A site that mixes exposed β-strands, hydrophobic side chains and scattered charges poses a chemical problem: a binder must cover the greasy surface while compensating the polar groups it strips of water. Here that site belonged to an HPr-rel-A system PqqD family protein from Sphingomonadaceae.

Target sequence: MTTPTYSTDFPQSCRTHPIDGMTLVFHRPSGTTHFLDSPVPEMLALLADRPMDAARLTAALCARLALREDEEARAVVEARLAELVGVGLVQAR

The starting minibinder, 83 residues long: MSEKERRIEEKAEKVLEKMIEERGPAELLGLLESTREERRRRRLPLRFFVKVDLEDDEDFEEFIRVLEEQLEEFKRRIRELLQ

Here is the predicted structure of the unmutated complex.
Amino acid sequence: MTTPTYSTDFPQSCRTHPIDGMTLVFHRPSGTTHFLDSPVPEMLALLADRPMDAARLTAALCARLALREDEEARAVVEARLAELVGVGLVQAR
Amino acid sequence: MSEKERRIEEKAEKVLEKMIEERGPAELLGLLESTREERRRRRLPLRFFVKVDLEDDEDFEEFIRVLEEQLEEFKRRIRELLQ
């Protein structure tokens, strides 16, 4: 089974600013700004390091956040990836 | 104040209004003051995907300044109400 590999132009194409533990992200190519909470900033940081599919991203995210890697974590990551693709912060290949 | 500055202030006000509408003032205060440990334990993240069209970095800098000011005022007012 072939799954997409996700990538991002974050942070190079973006301006970021922390506010109260959340992250404000200005995406220059689209001219849009997003106010993001965990785990989205952590997901973006991981994808900025290298492109990954959802399985690898879930494993990396759970390791970073000290969470059990289970089906619930995978479902959250996939839902957030779909949203990030929809707003243009992440690309699926 | 300039038309550009007024426009940016209006955008920041709308973001804060939407945040309050989605969560209510007490829950929003809790989110804004959450520790990193508390944020890690939330497996269903609280998402504010608020689209704000800003033309350039200068607009973003002004938006940050205004939004931070408005958030600090919000937090102060809600803390007083909850005492």
């Amino acid at each position: 089974m072939t799954t997409p590999t996700y990538s991002t132009d974050f942070p190079q194409s973006c301006r970021t600013h922390p506010i109260d533990g959340m992250t404000l992200v200005f995406h220059r190519p689209s001219g849009t700004t997003h106010f993001l909470d965990s785990p989205v900033p952590e997901m973006l940081a991981l994808l900025a390091d290298r492109p990954m599919d959802a399985a690898r991203l879930t494993a990396a995210l759970c390791a970073r956040l000290a969470l059990r890697e289970d089906e619930e974590a995978r479902a959250v990551v996939e839902a957030r990836l779909a949203e990030l693709v929809g707003v243009g912060l992440v690309q699926a290949r | 104040m300039s038309e550009k500055e007024r426009r940016i202030e209006e955008k920041a006000e709308k973001v804060l209004e939407k945040m309050i509408e989605e969560r209510g003032p007490a829950e929003l205060l809790g989110l804004l003051e959450s520790t990193r440990e508390e944020r890690r334990r939330r497996r269903l993240p609280l998402r504010f995907f608020v689209k704000v069209d800003l033309e350039d970095d200068e607009d973003f800098e002004e938006f940050i300044r205004v939004l931070e000011e408005q958030l600090e005022e919000f937090k102060r007012r809600i803390r007083e109400l909850l005492q």

All structures and changes in binding were computed, and none was checked by experiment. Each candidate was compared with the parent sequence, the best design so far, and its substitutions were carried forward only where stated.

## Candidate 1: R40M

The binder's Arg40, in helix 3, grazed target Leu65 and Leu67. With R40M, the complex was predicted to stay about as stable as before. Methionine settled against target Leu65, but this hydrophobic contact apparently added little.

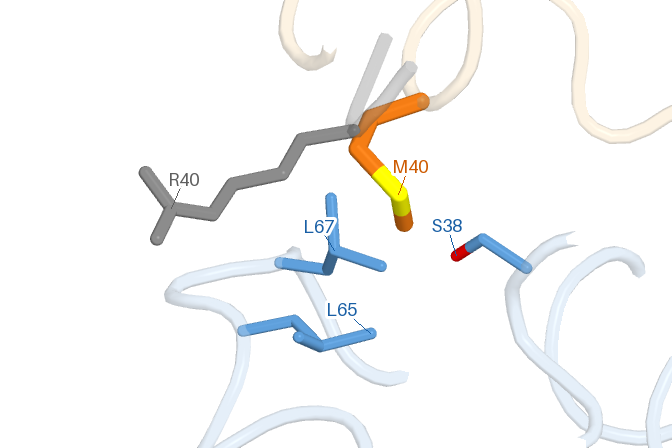
R40M, with the old side chain gray, the new one orange, and target Ser38, Leu65 and Leu67 blue. These views use one predicted model apiece and draw its polar contacts as dashes; the description keeps to bonds found in a majority of the models.

## Candidate 2: L44K/F49K

In a binder loop, Leu44 had no lasting partner, while Phe49 lay against target Glu83. The predicted direction of binding for L44K/F49K was upward, and this became the parent sequence. Neither lysine held a steady target contact, but binder Leu46 gained a backbone hydrogen bond to target Asp37, which lost its salt bridge to binder Arg39. Lysines may have suited an exposed loop, though their contributions could not be separated.

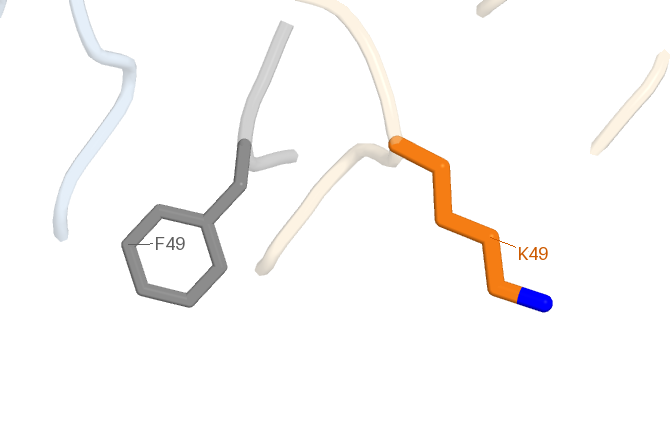
F49K, with the old binder overlaid on the new pose and no target residue near enough to draw.

## Candidate 3: F60Y/L71P

In helix 4, binder Phe60 nestled among target Arg15, Thr16, His17, Leu24, Phe26 and Thr33, while Leu71 brushed target Ile19 and Asp20. Variant F60Y/L71P had greatly decreased predicted affinity. It could not be placed reliably on the target. Proline may have disrupted the helix, or the tyrosine hydroxyl may have fitted poorly.

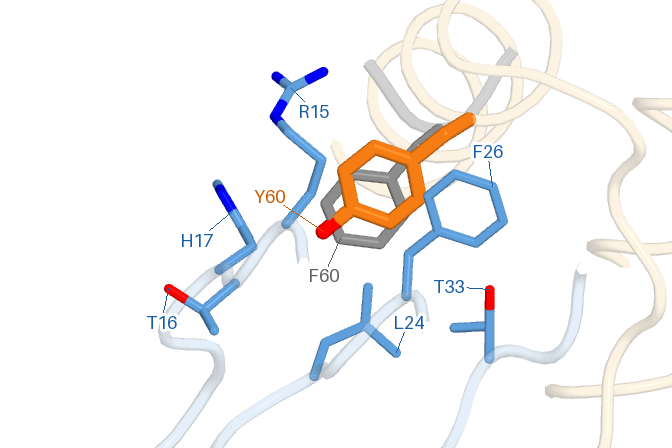
F60Y with target Arg15, Thr16, His17, Leu24, Phe26 and Thr33.

## Candidate 4: F48T

The binder's loop residue Phe48 rested on target Met22. The F48T variant's modelled affinity sank below the parent's. Threonine only skimmed target Phe35, and the binder shifted, suggesting that a small polar group could not replace the ring's hydrophobic support.

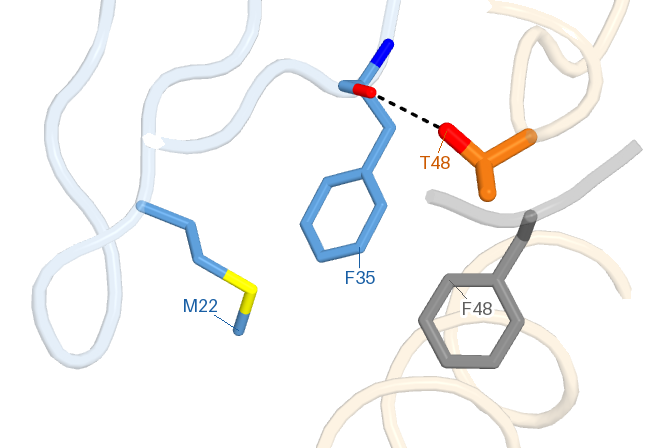
F48T with target Met22 and Phe35.

## Candidate 5: K75H

Binder Lys75, in helix 4, formed a salt bridge with target Asp20. The prediction for K75H was that binding went sharply down. Histidine, shorter and mostly uncharged at neutral pH, scarcely reached the aspartate, so losing the ion pair was the likely cause.

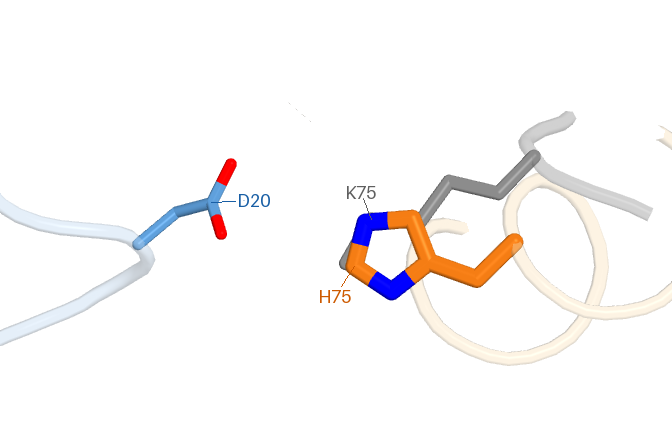
K75H with target Asp20.

## Candidate 6: I64L

Binder Ile64, also in helix 4, leaned on target His17. Upon I64L, the complex was predicted to form less readily. Leucine kept that contact, but binder Met19 and Phe60 parted from target Phe35 and Thr33, respectively. Moving the side chain's branch point perhaps disturbed the surrounding fit.

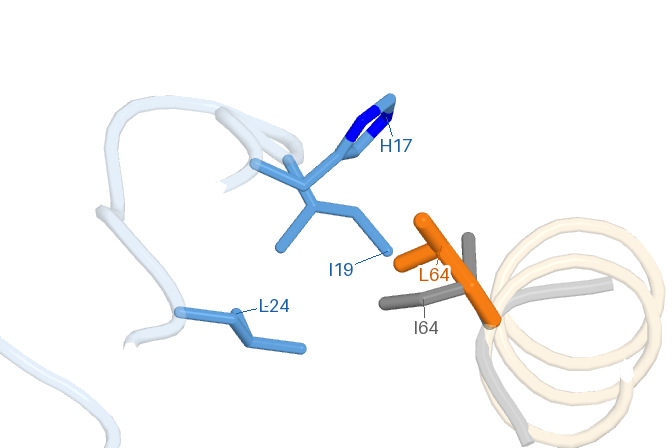
I64L with target His17, Ile19 and Leu24.

## Candidate 7: L67F

From helix 4, binder Leu67 touched target Ile19 and Phe35. Owing to L67F, the modelled complex strengthened, and this became the parent sequence. The new ring left Ile19 but stayed against Phe35, while binder Arg43 gained a salt bridge to target Asp70. A larger, aromatic side chain plausibly filled the hydrophobic space better.

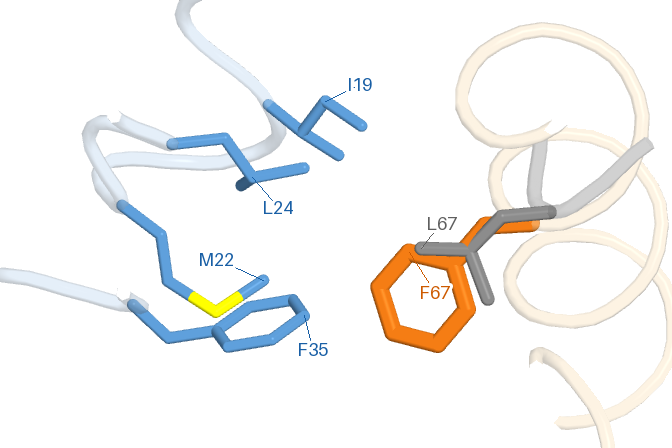
L67F with target Ile19, Met22, Leu24 and Phe35.

## Candidate 8: L32E

Binder Leu32, in helix 2, lay against target Asp20. For L32E, predicted binding moved steeply downward. Glutamate found no stable partner and the binder changed position, probably because its carboxylate was repelled by the aspartate.

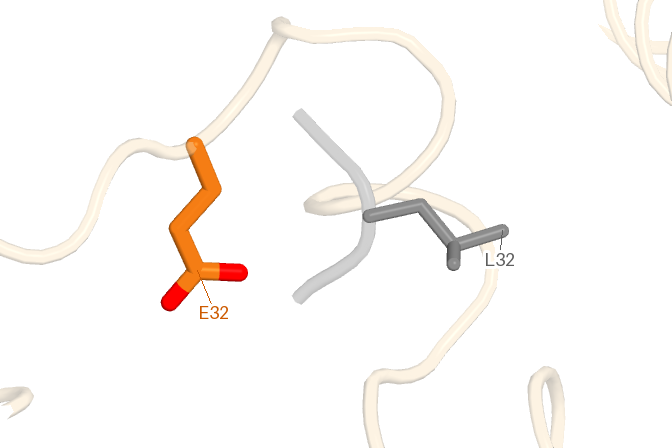
L32E, with the old binder overlaid on the new pose and no target residue within drawing range.

## Candidate 9: V15Q/V52L

Binder Val15 in helix 1 and Val52 in the strand both touched target Phe35, and Val52 also met target Thr33 through packing and a backbone hydrogen bond. Variant V15Q/V52L had much lower computed affinity than the parent. Both positions kept their partners, so their contacts did not explain the drop. Losses elsewhere, including binder Met19 against target Phe35, hinted that added polarity or bulk upset the packing.

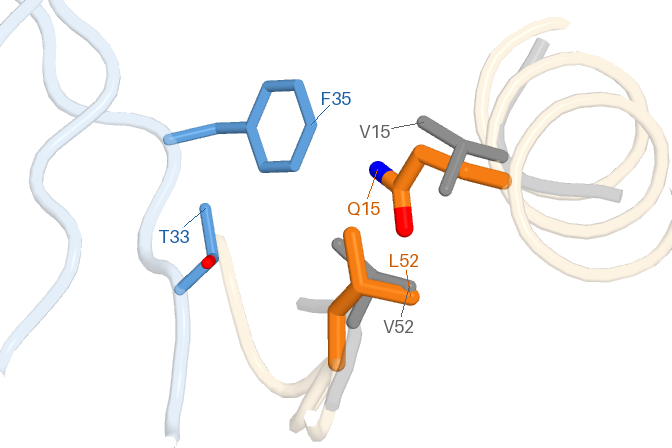
V15Q/V52L with target Thr33 and Phe35.

## Candidate 10: V50I/K51H

Just before the binder's strand, Val50 contacted target Phe35 and Lys51 contacted target Thr32. The V50I/K51H variant's affinity was expected to stay about level with the parent's. Both replacements kept these partners. Elsewhere, a salt bridge gained with target Glu42 may have offset one lost with target Asp70.

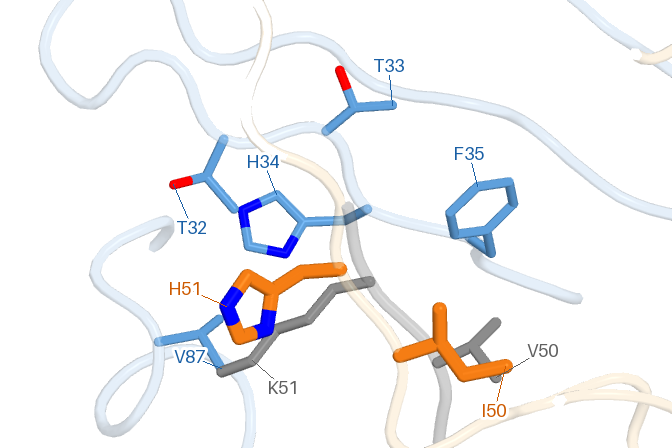
V50I/K51H with target Thr32, Thr33, His34, Phe35 and Val87.

## Candidate 11: L32Y/F60M

Binder Leu32 adjoined target Asp20, and Phe60 filled the patch around target Leu24 and Phe26. The prediction for L32Y/F60M put binding far down. The binder shifted, tyrosine made no lasting contact, and methionine lost target Thr16, His17 and Thr33. Either poorer fit could have been responsible.

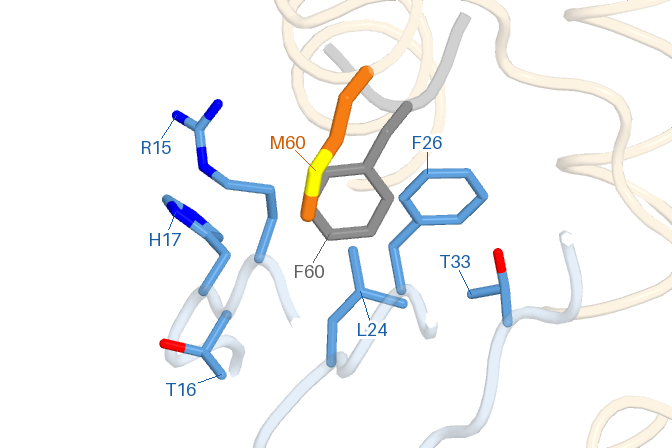
F60M with target Arg15, Thr16, His17, Leu24, Phe26 and Thr33.

## Candidate 12: R47K

The binder's loop residue Arg47 formed a salt bridge with target Glu83 but also lay against the like-charged target Arg80. Upon R47K, the modelled complex formed about as readily. Lysine touched Glu83 without the bridge and left Arg80, so an attraction and a repulsion may have disappeared together.

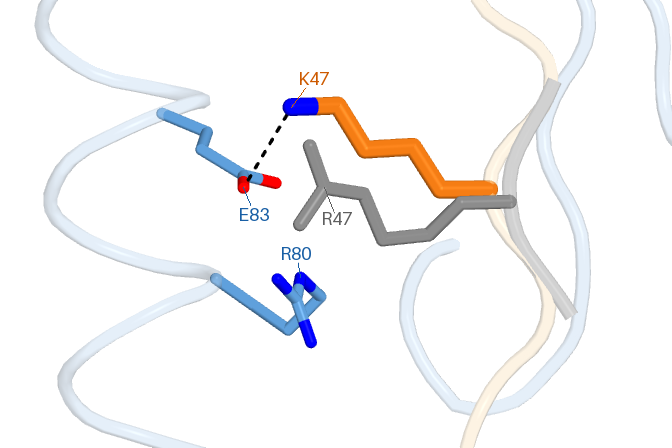
R47K with target Arg80 and Glu83.

## Candidate 13: L54R

In the binder's strand, Leu54 shared a backbone hydrogen bond with target Gly31. Owing to L54R, the complex was predicted to weaken greatly. The bond vanished and the binder moved. Arginine may have been poorly accommodated near target Arg28, pulling the backbone out of its pairing.

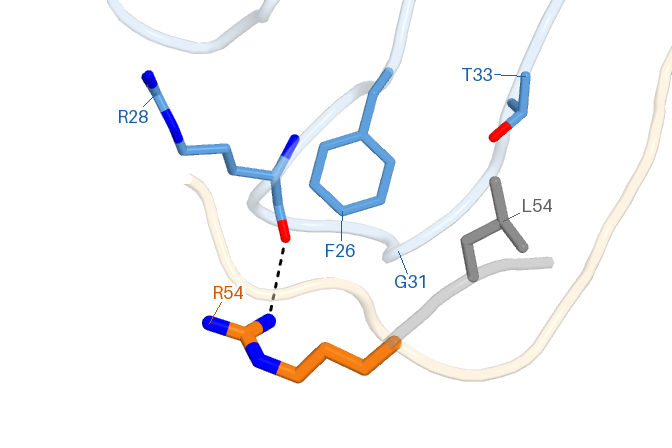
L54R with target Phe26, Arg28, Gly31 and Thr33.

## Candidate 14: D57N/L71E

In helix 4, binder Asp57 formed salt bridges with target Arg15 and Arg28, while Leu71 lightly touched target Ile19, Asp20 and Met22. The computed direction of binding for D57N/L71E was strongly downward. Neutral asparagine lost the bridges, and glutamate brought negative charge beside target Asp20. Both changes looked electrostatically costly, but neither was tested alone.

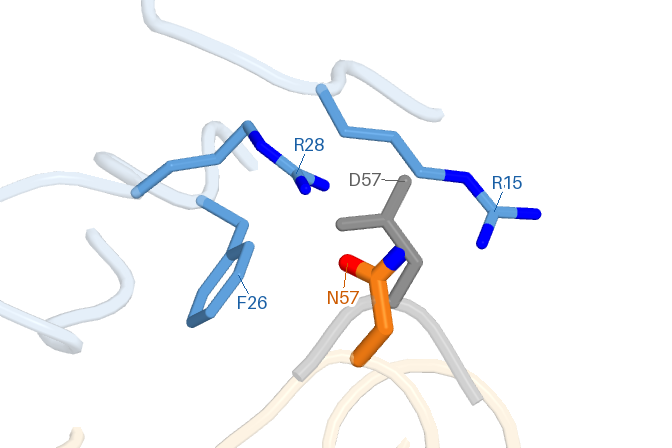
D57N with target Arg15, Phe26 and Arg28.

## Candidate 15: D57W/F60T

Binder Asp57 paired with target Arg15 and Arg28, a helical turn from where Phe60 covered the target's strands. Variant D57W/F60T showed a large decrease in predicted affinity. Tryptophan lay on target Arg15 and Phe26 without salt bridges, threonine reached only Phe26, and the binder shifted. Lost charge pairing, lost packing or both probably accounted for it.

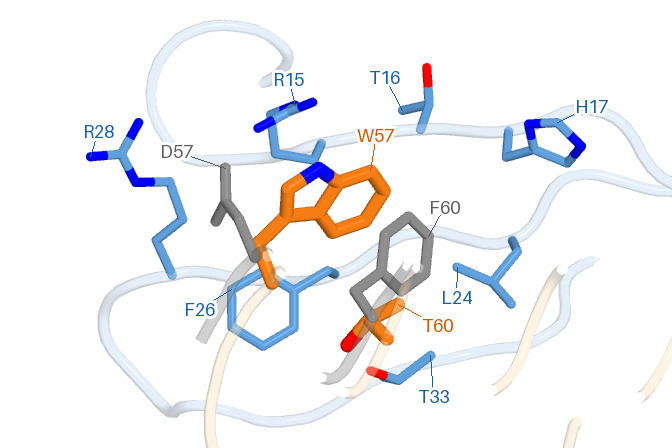
D57W/F60T with target residues including Arg15, His17, Leu24, Phe26 and Arg28.

## Candidate 16: F60L

Binder Phe60, with its broad footprint on the target's strands, was now replaced alone. The F60L variant's computed affinity fell far below the parent's. Leucine retained only target Arg15 and Phe26, and binder Asp57 lost its bridge to that arginine. Hydrophobicity seemed insufficient without the ring's size and flat shape.

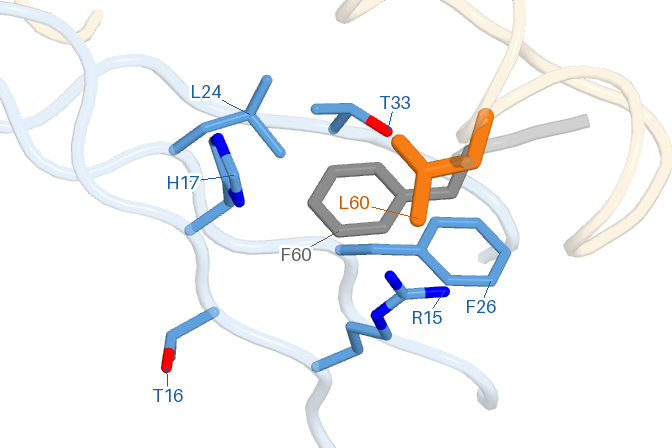
F60L with target Arg15, Thr16, His17, Leu24, Phe26 and Thr33.

## Candidate 17: K51S

Binder Lys51, at the entry to the strand, rested on target Thr32. The prediction for K51S was that binding went up, and the substitution was kept. Serine only brushed target Thr32 through Phe35, while binder Arg39 gained a salt bridge to target Asp37 and a hydrogen bond to the backbone of target Gly21. The bridge to target Asp70 was lost. A small side chain may have let the binder seat better, although the local contacts offered no clear explanation.

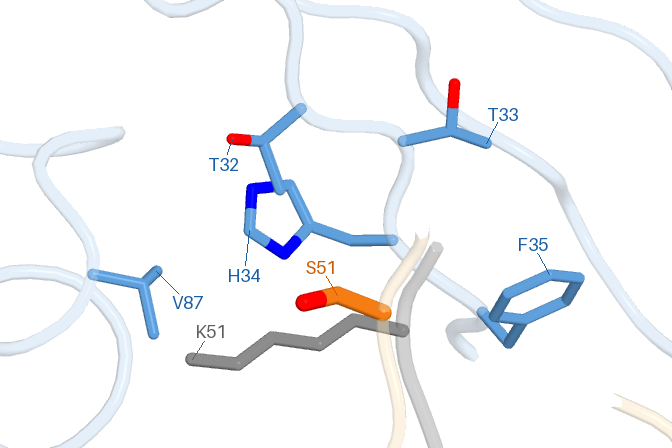
K51S with target Thr32, Thr33, His34, Phe35 and Val87.

## What the target asked of a binder

The best design carried L44K/F49K/K51S/L67F and was predicted to bind far better than the start, with a confidently modelled interface.

Its sequence: MSEKERRIEEKAEKVLEKMIEERGPAELLGLLESTREERRRRRKPLRFKVSVDLEDDEDFEEFIRVFEEQLEEFKRRIRELLQ

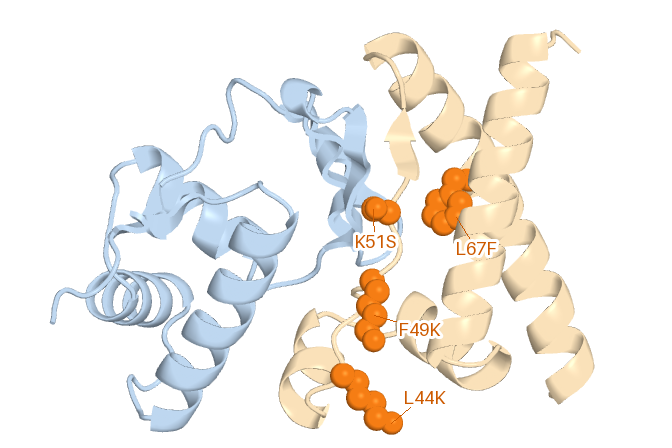
The final complex, with the target pale blue, the binder pale orange and the L44K/F49K/K51S/L67F side chains as orange spheres.

The predictions favored a closely fitted hydrophobic face on binder helix 4: Phe60 over target Leu24, Phe26 and their neighbours, β-branched Ile64 against target His17, and aromatic Phe67 against target Phe35. Binder Phe48 added a ring beside target Met22. The binder's strand paired its backbone with target Thr33 and Gly31 through nonpolar Val52 and Leu54, and did best with a small serine just before it.

Around this core, they favored complementary charges, with binder Asp57 facing target Arg15 and Arg28, and binder Lys75 facing target Asp20. Binder positions 40, 47 and 50 tolerated the substitutions tried, and lysines at 44 and 49 helped as a pair. The predictions argued against placing acids near target Asp20, putting arginine at binder position 54, neutralizing binder Lys75 or, less certainly, Asp57, and trading the binder's rings at 48 and 60 for smaller side chains.